# Fitting a helical minibinder to an S1 domain

A binding site that mixes nonpolar and charged side chains poses a chemical problem: a binder must cover the greasy surface while giving the neighboring charges either a partner or access to water. The S1 RNA-binding domain-containing protein of Francisella tularensis offers such a site, spread over strands, loops and a little helix. The binder, 91 residues long, approaches it with two helices.

Target sequence: LMKKINNFEREKSARFYQNKIGDIFYGEIKRATYEILVVDLGNNAEGILPKKDLIARERYRVGDKIRACVEAVESDESGKPNTIML

Starting binder: SGEAREDAEFIIYIAPKIARRFRRLLREPPSERAYETLLNLTQALVGAAERALRSPDVPPGDARQLRAFLKRARAIIVELEELVRRARAAS

Predicted starting complex, target first:
Amino acid sequence: LMKKINNFEREKSARFYQNKIGDIFYGEIKRATYEILVVDLGNNAEGILPKKDLIARERYRVGDKIRACVEAVESDESGKPNTIML
Amino acid sequence: SGEAREDAEFIIYIAPKIARRFRRLLREPPSERAYETLLNLTQALVGAAERALRSPDVPPGDARQLRAFLKRARAIIVELEELVRRARAAS
């Protein structure tokens, strides 16, 4: 029963982002390594963005808002947020 | 550091999603953009894994998984580089 409810929420979020491939979204940076940004997109989703794809003068810190184009959606059965490749 | 441990855990979590996306791309029509997107992300994760492995804070089990990821990711990168070249030549 709980698994059915959780799957519905994740499937709804995955469908939302799948319909938005190619669209630009705003998210909040929640983690940064030297090489990647992890972005909270809301809607039970997090984005992964390579820093080399960022334009210009970098200045992206945890807490900053960032614009990114949705390229792919990956989900799994783990109960974790969907992964959006940006 | 604690950052290296957290980075290792994230990479291990993401690794199967990279492999799954790669397998799907092989079954889809050629797309230079899709190949480049996955190539760039996989290269970034390789760099992050290499950096995390330089830290003594990463547990041995996680370090083993990171090294397994690196082997697979480097192979995927070689294949993606070829796919990008082919997609560019065909356009």
């Amino acid at each position: 029963l709980m698994k059915k409810i959780n799957n519905f929420e994740r499937e709804k979020s995955a469908r939302f982002y799948q319909n938005k491939i190619g669209d630009i979204f705003y998210g909040e940076i929640k983690r940064a390594t030297y090489e990647i940004l992890v972005v909270d997109l809301g809607n039970n989703a997090e984005g992964i963005l390579p820093k080399k794809d960022l334009i210009a003068r970098e200045r992206y810190r945890v807490g900053d808002k960032i614009r990114a184009c949705v390229e792919a959606v990956e989900s799994d059965e783990s109960g974790k947020p969907n992964t959006i490749m940006l | 550091s604690g950052e290296a441990r957290e980075d290792a855990e994230f990479i291990i979590y993401i690794a199967p999603k990279i492999a799954r996306r790669f397998r799907r791309l092989l079954r889809e029509p050629p797309s230079e953009r899709a190949y480049e997107t996955l190539l760039n992300l996989t290269q970034a994760l390789v760099g992050a894994a290499e950096r995390a492995l330089r830290s003594p804070d990463v547990p041995p089990g996680d370090a083993r998984q990171l090294r397994a990821f690196l082997k697979r990711a480097r192979a995927i990168i070689v294949e993606l580089e070829e796919l990008v070249r082919r997609a560019r030549a065909a356009s």

Every structure and effect described here comes from computer prediction rather than measurement. Each mutant is built on the best design so far, the incumbent, and judged against it. Mutations always refer to the binder.

## The nonpolar center and its borders

The first mutant is I14E/A48P. In helix 1, binder I14 rests on target I48 and T83, while in helix 2, binder A48 only grazes target T33 and E35. The pair is predicted to be harmful, and no reliable binding pose emerges. A charge against nonpolar surface and a proline within a helix are both plausible causes.

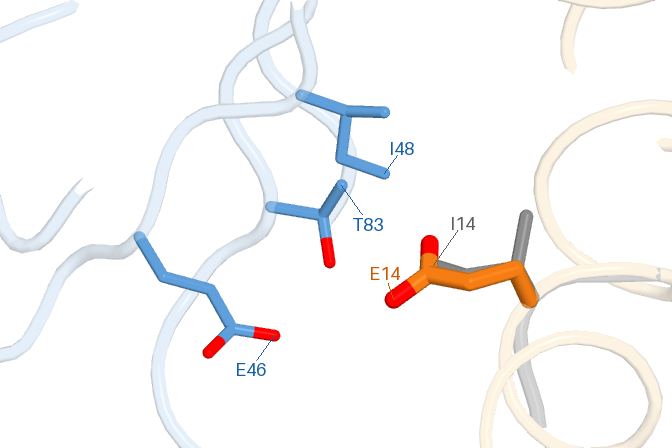
I14E is laid onto the earlier design's pose near target E46, I48 and T83, with the old side chain gray, the new one orange and target residues blue. Throughout, dashed lines are the polar contacts of just the one model drawn; only those that persist from model to model count as bonds in the text.

A44F enlarges a helix 2 alanine that sits against target E35 and P50. The prediction is harmful, with no dependable placement of the binder. There is probably too little room for a ring.

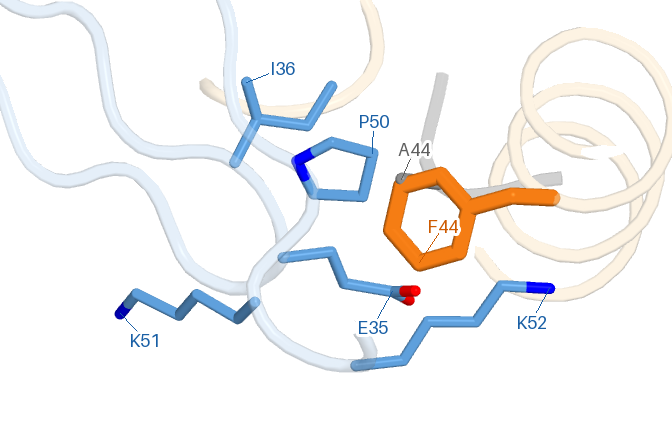
A44F is shown with target E35, I36, P50, K51 and K52.

In E6D/T37L, the helix 1 glutamate makes a salt bridge and a backbone hydrogen bond with target R31, and the helix 2 threonine touches target E71. This mutant is also predicted to be harmful, and its pose is uncertain. Aspartate has a shorter reach and leucine brings nonpolar bulk toward an acid, but their effects cannot be separated.

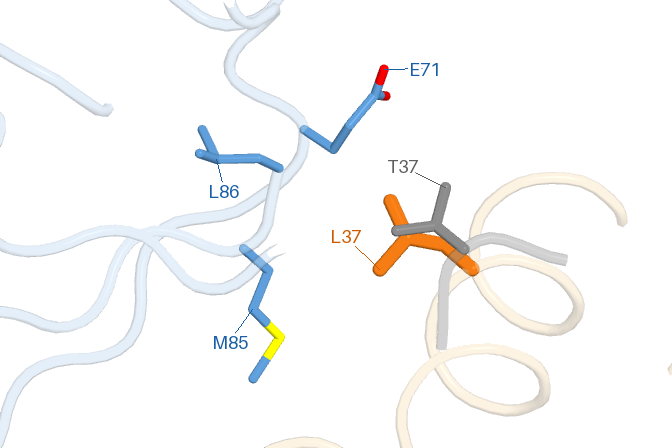
T37L appears beside target E71, M85 and L86.

N40W replaces a helix 2 asparagine lying against target K52. It comes out as harmful in the prediction, which yields no trustworthy complex. A large indole may fit poorly on this charged edge.

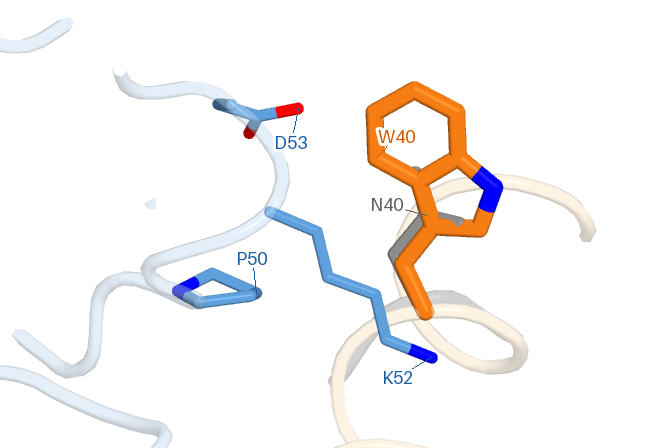
N40W is drawn with target P50, K52 and D53.

L45M/R51I alters two helix 2 residues: L45 brushes target I36, and R51 leans on target Y34 while pairing with target E35. The predicted effect is harmful, leaving the binding mode unresolved. Isoleucine cannot make that salt bridge, which may be part of the cost.

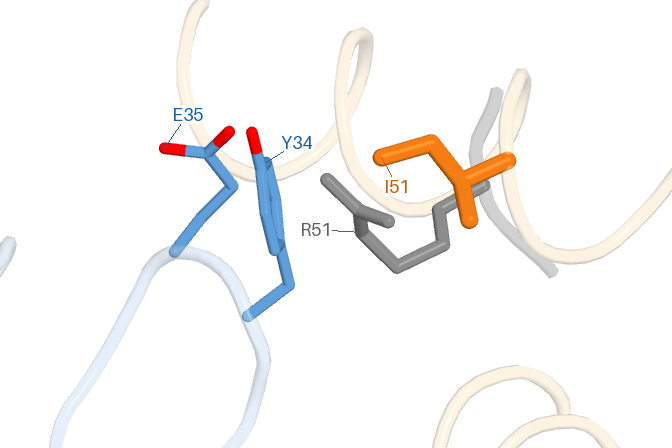
R51I is shown near target Y34 and E35.

E3Q/R33A removes a charge from each helix. Binder E3 hardly reaches target R31, whereas binder R33 forms a salt bridge with target E71. The mutant is predicted to be harmful and lacks a convincing pose. Losing the established ion pair seems the likelier cause.

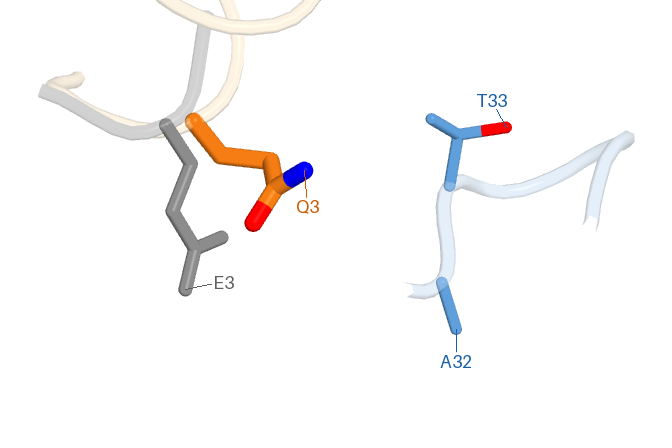
E3Q appears with target A32 and T33.

## The acidic patch and the surrounding surface

K17R changes a helix 1 lysine that lies along target E74, D76 and T83, pairing with D76 and hydrogen bonding to T83. It is predicted to be helpful and becomes the incumbent. Arginine keeps the salt bridge, the T83 bond and the E74 contact, and adds a hydrogen bond to the backbone of target P81. Its broad guanidinium group probably serves several acceptors more easily than lysine's amine can.

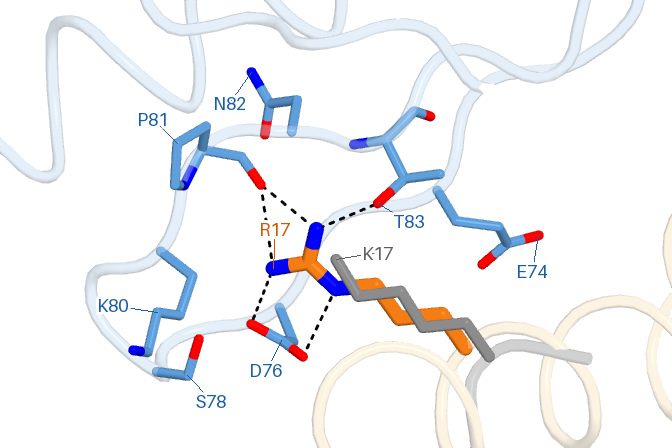
K17R is drawn among target E74, D76, K80, P81 and T83.

L41M concerns a helix 2 leucine nestled against target I48, P50 and M85. The prediction is severely harmful, and the binder finds no reliable position. Both side chains are nonpolar, so shape may matter: methionine is longer, unbranched and more flexible.

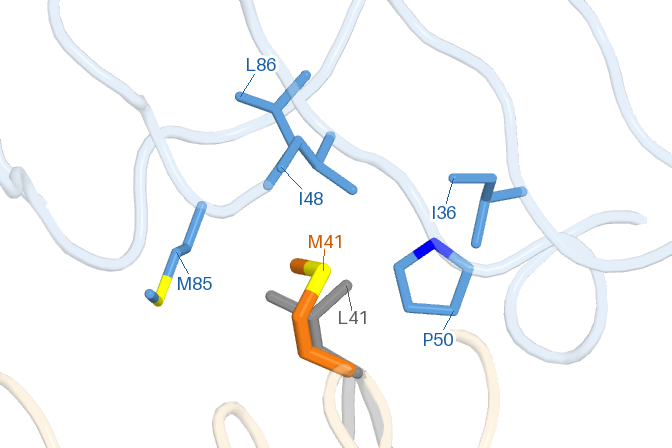
L41M is shown with target I36, I48, P50, M85 and L86.

E3A trims a helix 1 glutamate that has no persistent target contact in the incumbent. The change is predicted to be harmless, though without benefit, and is not kept. Alanine makes no lasting contact either, which supports suspecting R33A in the earlier double mutant.

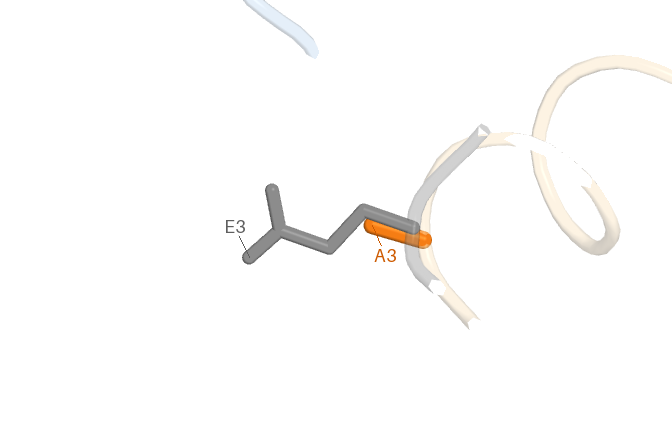
E3A is shown with no target residue close enough to draw.

R24H/R33Y replaces arginines in helices 1 and 2 that form salt bridges with target E74 and E71, respectively. Together the mutations are predicted to be harmful, and the pose becomes uncertain. Tyrosine is neutral and histidine mostly so, which likely leaves these acids less well compensated.

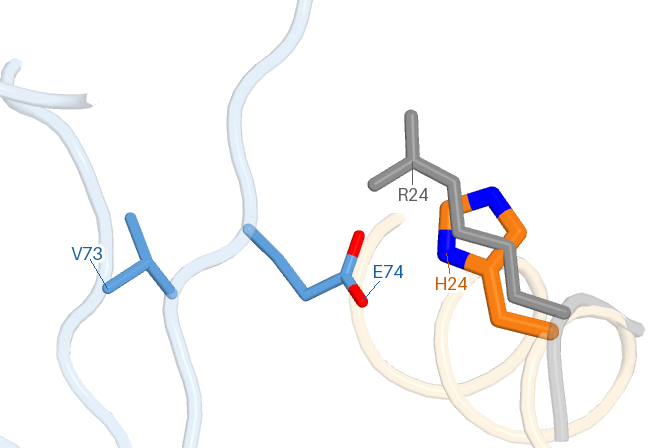
R24H appears next to target V73 and E74.

In R24K/A48M, the same partner of target E74 changes along with the helix 2 alanine that skims target E35. This combination is predicted to be strongly helpful and takes over as incumbent. Binder K24 keeps the salt bridge and also packs against E74, while M48 reaches target T33, E35 and I36. Elsewhere, binder R20 gains a salt bridge with target D76, though binder N40 loses a hydrogen bond to target K52 and binder R51 leaves target Y34. Covering more surface while preserving charge is a plausible explanation, but neither mutation is tested alone.

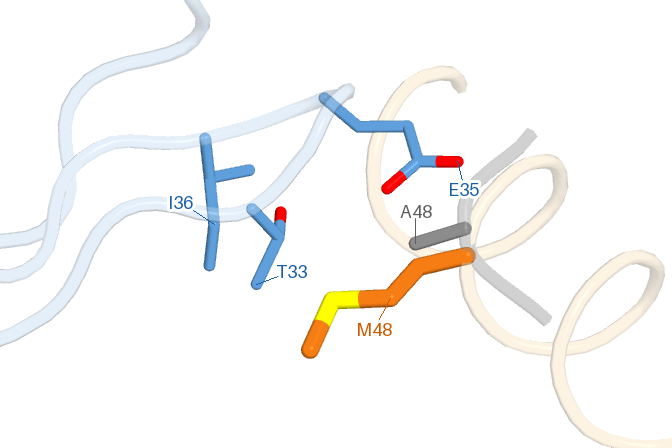
A48M is drawn with target T33, E35 and I36.

## The strand surface around target I48 and M85

I14M/L41H changes both sides of the center: binder I14 touches target I48, and binder L41 touches target I48, P50 and M85. A harmful effect is predicted. M14 contacts target I48 and T83, and H41 retains leucine's neighbors while hydrogen bonding to the I48 backbone. Binder Y13 trades its hydrogen bond with target E46 for one with T83, and binder R17 loses its bonds to the target K80 and P81 backbone. Those losses, or the cost of burying polar histidine, may outweigh the gains.

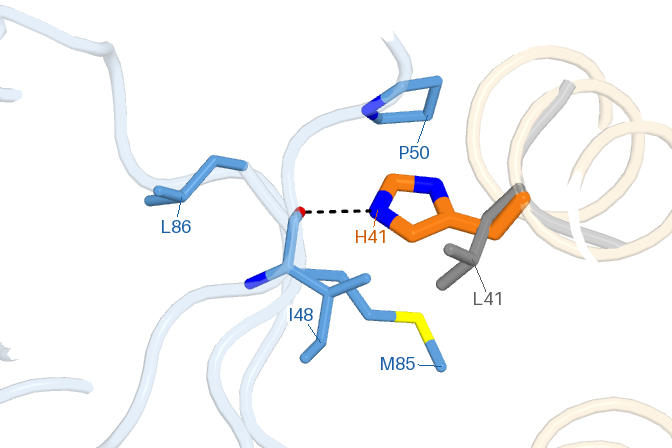
L41H is shown against target I48, P50, M85 and L86.

L45F enlarges the helix 2 leucine that only brushes target I36. It is predicted to be harmless, and the incumbent stays. The ring packs on target I36 and I48, but binder I14 loses target I48 and binder L41 loses target P50. Packing appears to be redistributed rather than improved.

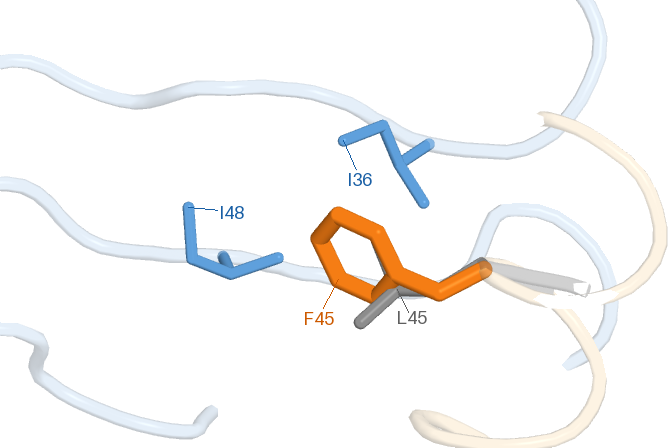
L45F appears with target I36 and I48.

T37V/L38Y alters adjacent helix 2 residues that touch target E71 and M85, respectively. The pair is predicted to be very harmful. Valine still touches E71, but tyrosine has no stable target contact. Binder R17, R21 and K24 also lose contacts with target K80, A72 and E74, respectively, suggesting a disturbance that spreads to helix 1.

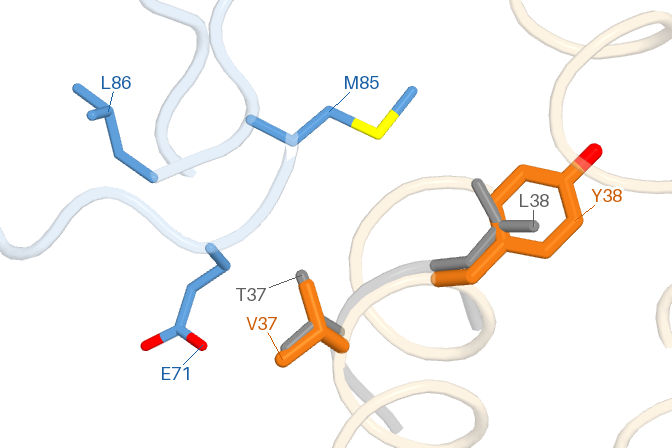
T37V and L38Y are drawn near target E71, M85 and L86.

E6M/L41I replaces the helix 1 glutamate, now making a backbone hydrogen bond with target R31, and the leucine on target I48, P50 and M85. This mutant is predicted to be helpful and is carried forward. M6 packs along target R31, I41 keeps leucine's partners, and binder R33 gains packing against target E71. Isoleucine may suit the patch because it is compact, branched and nonpolar, unlike the methionine and histidine tried here, although the gain could equally come from M6.

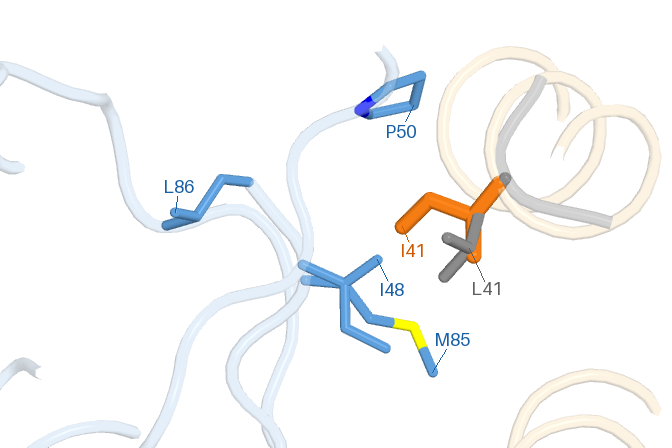
L41I is shown with target I48, P50, M85 and L86.

## The polar rim

R21V shortens a helix 1 arginine that stretches across target A72, E74 and M85. The predicted result is markedly harmful. Valine still touches E74 and M85 but misses A72. Despite small gains elsewhere, binder R17, K24 and L38 lose contacts with target K80, E74 and M85, respectively. Arginine's length, and perhaps its charge, seem important even without a salt bridge.

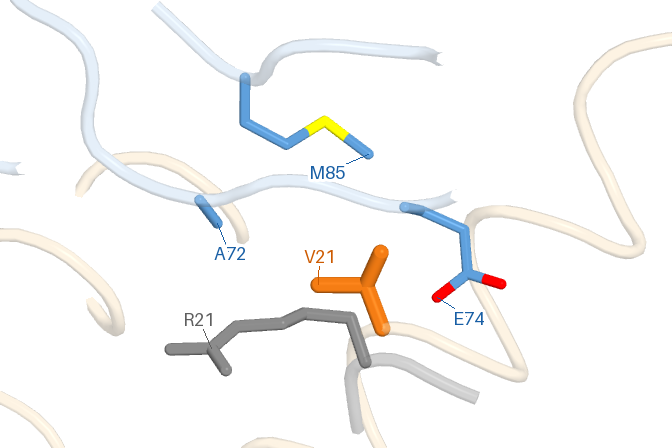
R21V appears beside target A72, E74 and M85.

R33K/N40I changes two helix 2 residues: the arginine packs and pairs with target E71, and the asparagine hydrogen bonds to target K52 and D53. The prediction is harmful. Lysine scarcely reaches E71, isoleucine touches target P50 and D53 without hydrogen bonding, and binder Q43 loses its bond to K52. Weakened polar contacts at either position could explain the decline.

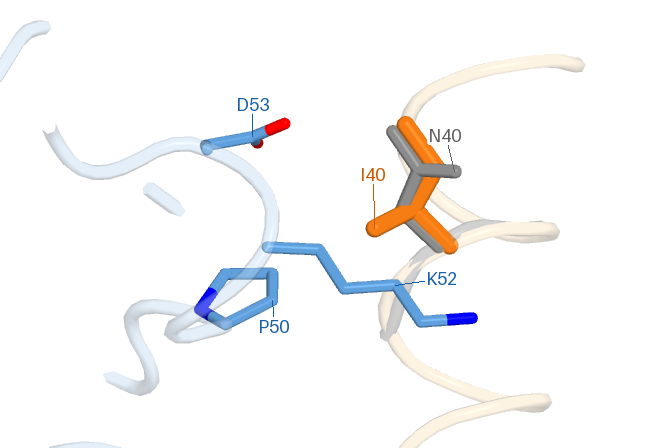
N40I is drawn with target P50, K52 and D53.

Y13F removes the hydroxyl from a helix 1 tyrosine that hydrogen bonds to target E46 and rests on target K80. This is predicted to be harmless, and the incumbent is retained. Phenylalanine keeps the K80 contact, while binder L45 replaces I14 against target I48. The E46 bond therefore seems dispensable.

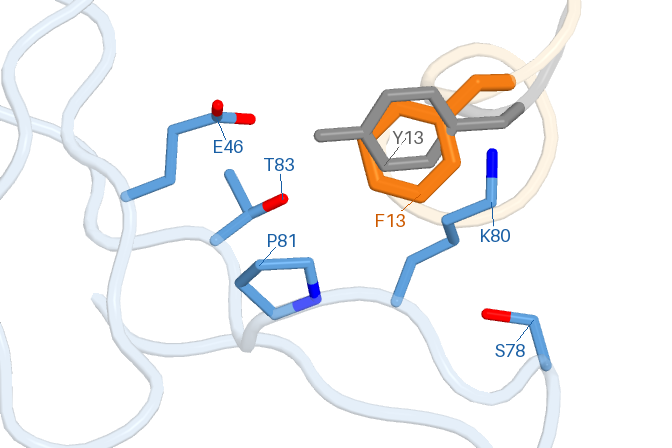
Y13F is shown among target E46, S78, K80, P81 and T83.

## What the target asks of a binder

The best design carries E6M/K17R/R24K/L41I/A48M. It is predicted to be a large improvement over the start, with a confidently modelled interface.

Final binder: SGEARMDAEFIIYIAPRIARRFRKLLREPPSERAYETLLNITQALVGMAERALRSPDVPPGDARQLRAFLKRARAIIVELEELVRRARAAS

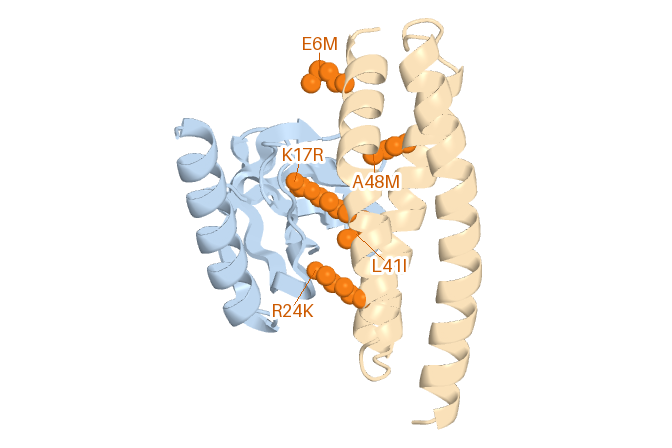
The whole final complex shows the target in pale blue, the binder in pale orange and the side chains that differ from the start as orange spheres.

The predictions favor a nonpolar center, with binder F10, I14, L38 and I41 covering target I36, V38, I48 and M85. Binder position 41 appears sensitive to shape, and position 44 does better with alanine than with a ring. Methionines at binder positions 6 and 48 add packing at the edges, though each arrives with another mutation.

Around that center, the predictions favor long basic side chains: binder R17, R20, R21 and K24 along target E74 and D76, R33 at target E71, and R51 at target E35. Binder D7 pairs with target R31, and polar N40 and Q43 suit target K52. Binder positions 3, 13 and 45 tolerate some change.

The changes to avoid, by these predictions, are bulky rings at binder positions 40 and 44, methionine at 41 and a short side chain at 21. On the weaker evidence of paired mutations, they also include charged or polar residues in the center, proline in helix 2, tyrosine at 38 and loss of the arginines facing target E71 and E35.